Q: The target is a CoA-binding protein from Myxococcota, possibly a single domain of it: MTADRATIDELLAQERLLLMGASTDEKAFSRAVMRELLEKGYDVVPVNPHVEGPIEGREAYTDVAHVPGEVGAAIVMTSAEHAADAVRECLAAGVPRIWLHRGAGPGSVSDEAIALCREAGVPLVAGECPLMFVKEAGFVHRVHRFGKKVAGTLPQ

The starting design is an 88-residue minibinder: MREFYNLLESFLNSGDKEEFRQLLEIVVSKLDNMDPSVLSEDEKGMYQALKRTKEIVDNGGEVDENTYDFVYFFFSVLYYLVEGILNQ

Computed backbone of the complex, before any changes:
């Protein structure tokens, strides 16, 4: 755990969130994350430099500078090698809170991205998946049910 | 159960490829021996995703990012569930 629970709760209390690295592939895990957040009532703004139209029915942007209005936080779901650039973009736009997702490909969360957030003095959650802390909905519920069946086959 | 929990924790913190392979081996082996009638159609799909992932890893291939992220999330869920069992 690389963040305290109070920071997690503060970030998830924000209503409008950037999703950095929202995939153009509707089957991608970042899309499942977006759908779950939307279902819970978050205003999720997807950012992807390769986007060519709406994502999950929401207007999508190629970069943070084009996003109108203010956001309370960004969830960075890029690969680790791109996370620092995503963070720089968010910080330059004045995004006040950063969540660095764990599990975007093999390896650990970007040390450079963490350092950028700490130097900027913004609240940071690093190495956690937001779906572990948002109340269960569709996809998450199904994964939990499957997991319970698998766990039930384990010794003791 | 403690040994499996420790492996989950180690992998989730490191992303180590051998630990990933070991976890897939354990989980897919358990699923292979399970009565398939206990799985819904959606759960059979998740089982097939884990099985294909294990085959790729066993053959030295690269797992695509989307599949890896799903499996990582699934192992995160297992970690939470096993922790709960161990703390009972």

How does it sit?

A: Binder helix 4 lies along target F29, the R102–P106 loop, M132 and the helical stretch from F139 to V150. Helices 2 and 3 gather around target F146, and the binder's N-terminus meets the target's tail. All structures and outcomes here are computed predictions, with no experimental confirmation.

Q: Binder M1 rests on target L154, P155 and Q156, while N13 grazes target R102. Is the M1L+N13R candidate predicted to be better, worse or tied?

A: Tied, so the start stays. L1 keeps only target L154, and R13 finds no steady partner. The methionine's longer reach seems dispensable here.

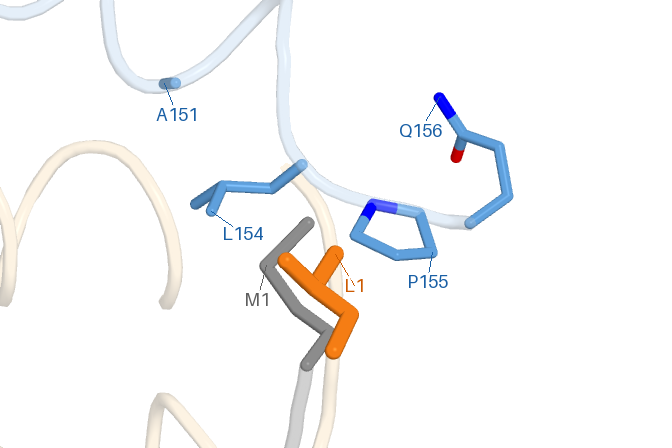
M1L beside target L154, P155 and Q156, with the old side chain gray, the new one orange and target residues blue. Throughout, dashed lines are the polar contacts of just the one model drawn; only those that persist from model to model count as bonds in the text.

Q: Binder F4 leans on target L154, and E65 brushes target S79. Would F4L+E65D be a stronger or weaker candidate?

A: Neither; predicted binding is about equivalent, and the start stays. L4 still meets target L154 and D65 touches A104, while binder L78 loses target G147. A smaller hydrophobic residue apparently suffices at position 4.

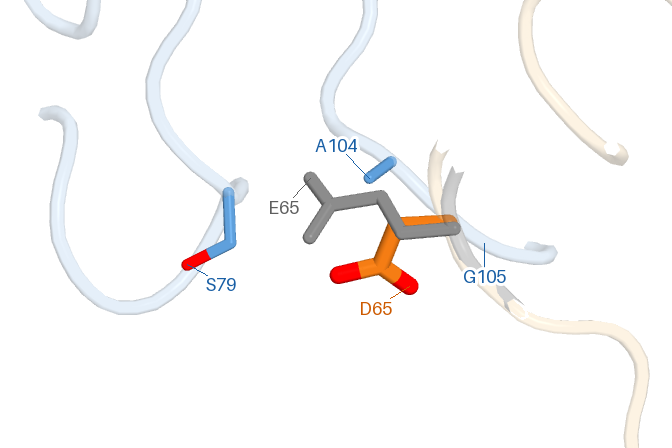
E65D with target S79, A104 and G105.

Q: Binder S40 skims target K149, and D69 lies against target F29. Is S40D+D69R positive, negative or null for affinity?

A: Negative, by prediction. The candidate cannot be placed reliably, so its contacts offer no explanation. Reversing the charge at 69 near target R102 may be unfavorable, but S40D could also contribute.

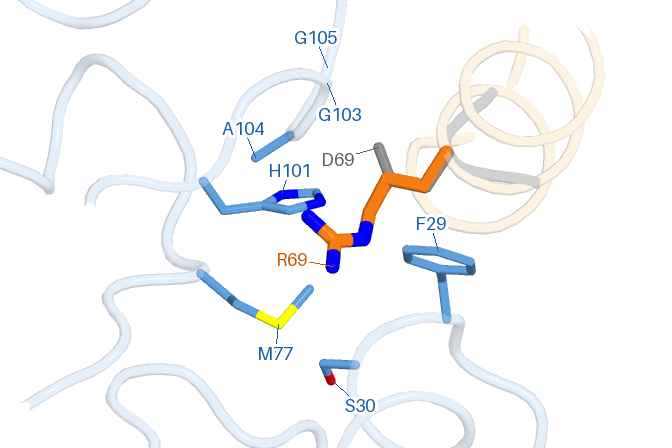
D69R, laid onto the earlier design's pose, near target F29, H101 and G103–G105.

Q: Binder F74 covers target F146, G147 and V150, and L78 shares the last two. Is F74N+L78Y an improvement or a regression?

A: A predicted regression. N74 only grazes target V143 and F146, and Y78 keeps just G147. Binder K30 gains a hydrogen bond to the target's T153 backbone and a contact with L154, but these probably cannot repay the lost hydrophobic cover.

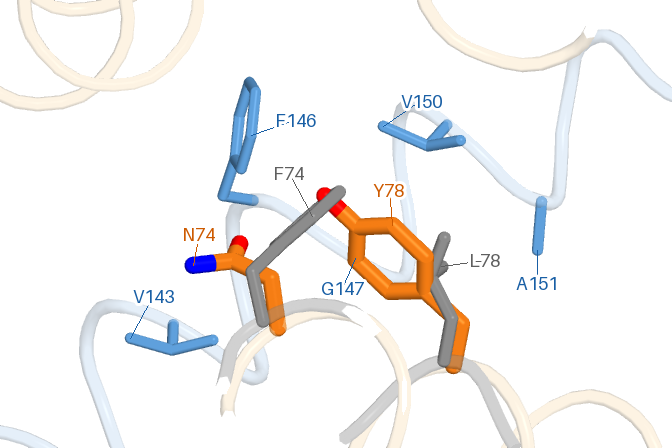
F74N+L78Y with target V143, F146, G147, V150 and A151.

Q: Binder F73 nestles among target F29, C129, L131, M132, F139, V140 and V143, and F4 touches target L154. What happens to affinity with F4W+F73R?

A: Predicted affinity falls, and the binding geometry becomes uncertain. Putting a charge into that oily pocket is the likelier cause, though the bulkier W4 is not cleared.

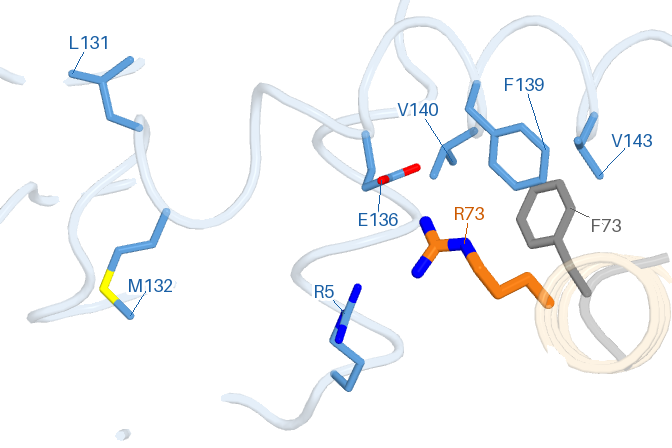
F73R with target L131, M132, F139, V140 and V143.

Q: Binder Y68 lies on target G105 and P106, and E65 sits at the edge by target S79. Does binding get worse or better with E65L+Y68K?

A: Far worse, in the prediction, with no trustworthy placement. A flexible lysine may be a poor replacement for a flat ring against that loop, but the two substitutions cannot be separated.

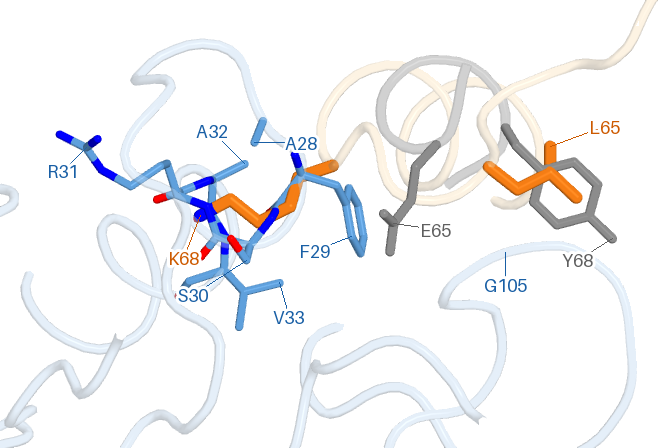
E65L+Y68K, laid onto the earlier design's pose, near target A28–V33 and G105.

Q: Binder K30 touches target T153, and D69 touches target F29. Better, worse or a tie for K30S+D69E?

A: A predicted tie, so the start remains the best design so far. S30 still meets target T153. E69 keeps F29, reaches G103 and A104, and hydrogen-bonds to the A104 backbone. The longer acid seems tolerated, with no net gain for the pair.

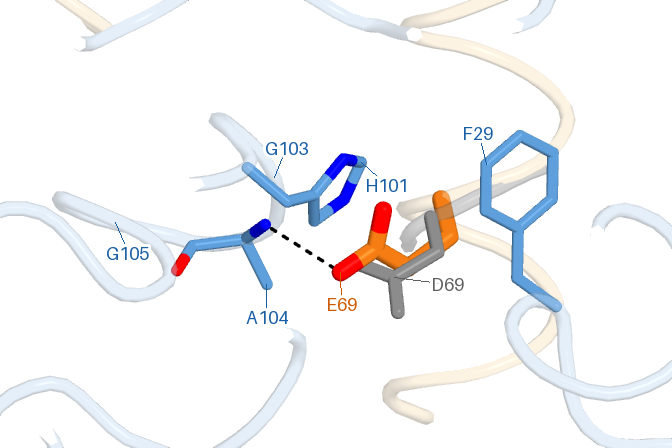
D69E with target F29, H101 and G103–G105.

Q: Binder V27 contacts target V150, and F70 contacts target F139. Would V27I+F70Y bind more strongly or more weakly?

A: Much more strongly, the prediction says, and both substitutions carry forward. I27 keeps target V150. Y70 keeps F139, adds A28, F29 and A32, and hydrogen-bonds to the backbone of target K27 and A28. Its hydroxyl plausibly anchors the ring between two parts of the target, although I27 may share the credit.

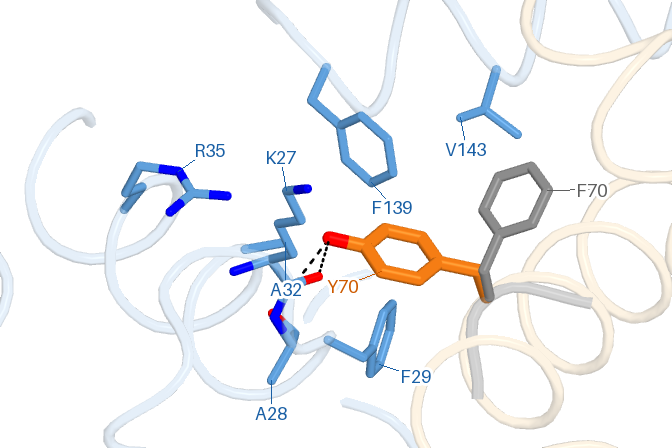
F70Y with target K27, A28, F29, A32 and F139.

Q: In this new design, binder D69 touches target F29 and A104, forms a salt bridge with R102 and hydrogen-bonds to the G105 backbone. Binder L39 rests on target F146. How does L39W+D69Y rate for affinity?

A: Most likely negative, as modelled. Y69 meets target F29, H101 and G103 and bonds to the A104 backbone, but cannot form the salt bridge. W39 trades target F146 for K149, whose hydrogen bond to the backbone of binder V38 disappears. Either disturbance could explain the decline.

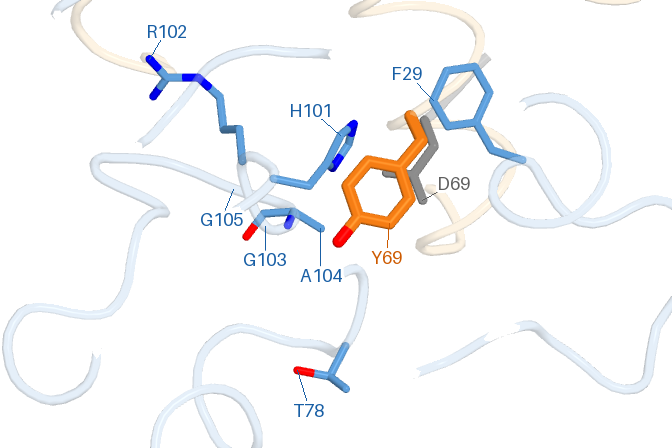
D69Y with target F29 and H101–G105.

Q: Binder L31 touches target F146 and V150, and E65 now lies against target A104 and G105. Does L31H+E65A improve on the best design so far, or regress?

A: It is a predicted improvement, and both substitutions are kept. H31 retains only target F146 and A65 only A104, while binder Y47 gains target F146 and Y80 gains M132. Neighboring side chains may settle better, but the contacts do not clearly explain the gain.

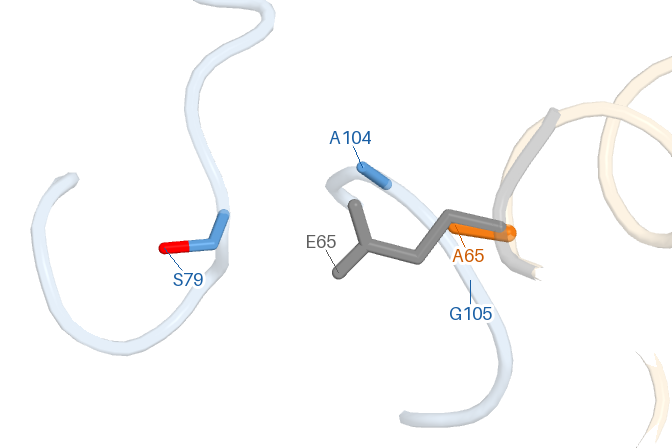
E65A with target S79, A104 and G105.

Q: Binder D42 forms a salt bridge with target R142, and S76 touches target M132. What does D42Y+S76K do to affinity?

A: It falls in the prediction. Y42 merely rests against target R142. K76 keeps M132 and pairs with target E128, but binder D69 loses its bridge to target R102 and Y68 leaves that arginine too, although Y72 gains a hydrogen bond there. Binder M34 also loses target K149. The new charge pair apparently does not offset the losses.

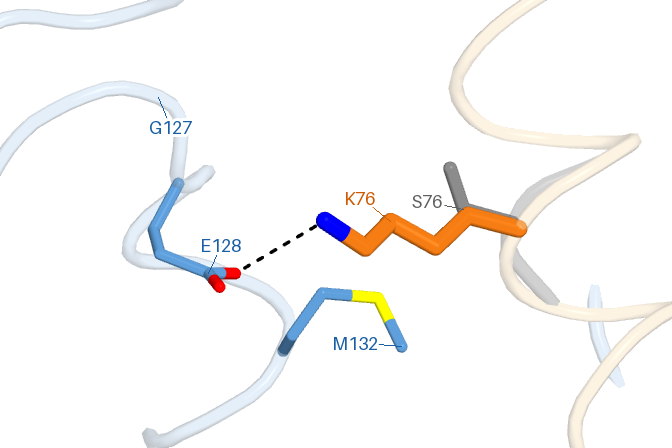
S76K with target G127, E128 and M132.

Q: Binder A65 touches target A104, while Y70 bonds to the target's K27 and A28 backbone and lies among A28, F29, A32 and F139. Does A65L+Y70H make binding worse or better?

A: It is predicted to be far worse. H70 keeps only target F29, L65 hardly reaches A104, and the bridge from binder D69 to target R102 breaks. Histidine is probably too short to do tyrosine's job. Still, both candidates with L65 fare very poorly, so leucine may contribute.

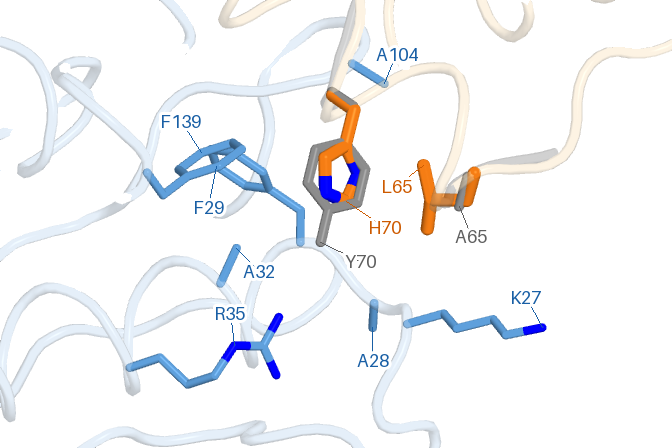
A65L+Y70H with target K27, A28, F29, A32, A104 and F139.

Q: Binder F4 sits on target L154, and F74 on target F146, G147 and V150. Which tag fits F4K+F74M: better, worse or tie?

A: Worse, by a large predicted margin. K4 has no stable contact, and binder M1 loses its hold on the target's tail. M74 meets target V143 and F146 but leaves G147 and V150. Position 4 seems to need a hydrophobic side chain, and a slender methionine may cover less than the ring at 74.

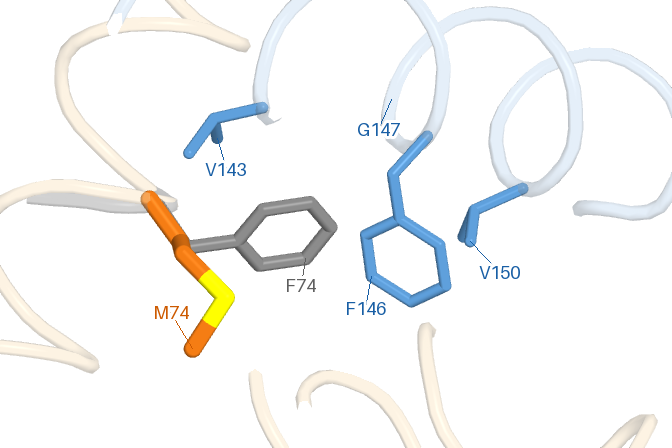
F74M with target V143, F146, G147 and V150.

Q: Binder N13 now grazes target M1, and F73 fills the pocket around target L131, M132 and F139. Would N13L+F73D be stronger or weaker?

A: Far weaker in the model, with no dependable arrangement of the complex. Both charges tried at 73 accompany a decline, which suggests the pocket needs a nonpolar occupant, though neither substitution is tested alone.

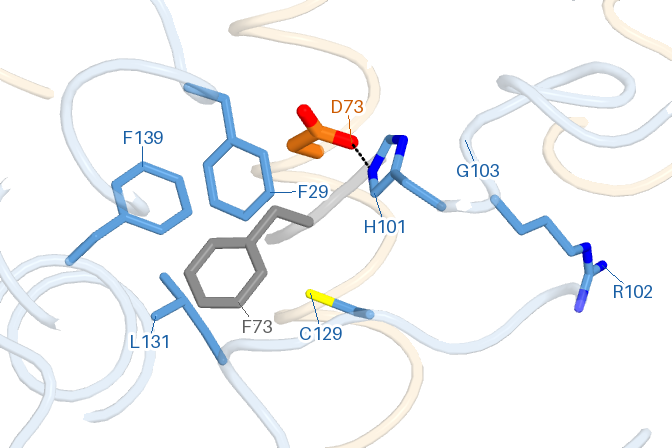
F73D with target F29, R102, C129, L131 and F139.

Q: Binder L50 contacts target F146, and V82 just reaches target L154. Is L50W+V82W positive, negative or null?

A: Strongly negative for predicted affinity. W50 keeps target F146, and W82 spreads over V150, A151 and L154. Despite some gains nearby, binder I27 loses target V150, Y47 loses F146 and F74 loses G147. The bulky rings probably disrupt an already close fit.

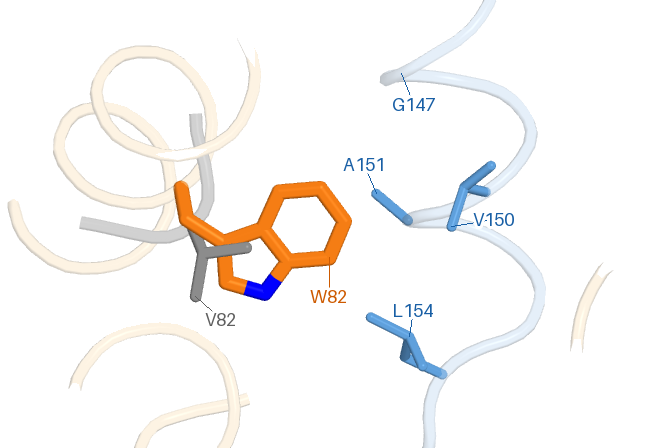
V82W with target G147, V150, A151 and L154.

Q: Which design is best overall?

A: The one carrying V27I+L31H+E65A+F70Y, predicted to bind far better than the start, with a confidently modelled interface: MREFYNLLESFLNSGDKEEFRQLLEIIVSKHDNMDPSVLSEDEKGMYQALKRTKEIVDNGGEVDANTYDYVYFFFSVLYYLVEGILNQ

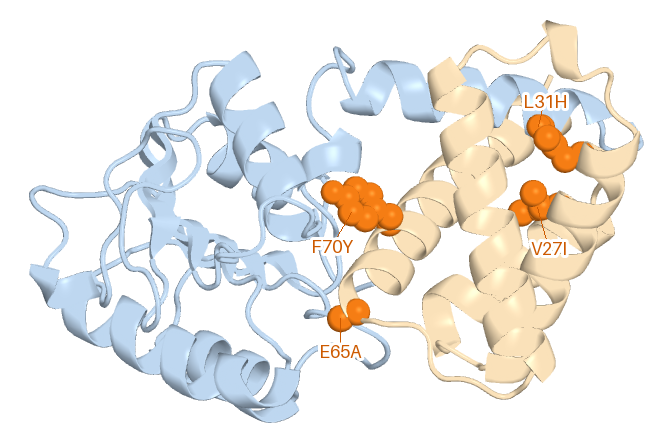
The final complex, with the target pale blue, the binder pale orange and side chains that differ from the start as orange spheres.

Q: What does this target want from a binder?

A: The predictions favor a hydrophobic face on helix 4, with binder F73 in the pocket around target L131, M132 and F139, and F74 and L78 over target G147 and V150. They favor tyrosine at 70 to reach the target's K27 and A28 backbone, Y68 against the loop at target P106, and a small residue at 65.

Around that core, they favor acids at binder 69 and 42 facing target R102 and R142, a moderate hydrophobic residue at 4 against target L154, and the retained I27 and H31 beside target V150 and F146. They disfavor charge at 73, smaller or polar replacements at 74, leucine at 65, and tryptophans crowded in at 39, 50 and 82. Since every candidate pairs substitutions, each single-position preference remains an inference.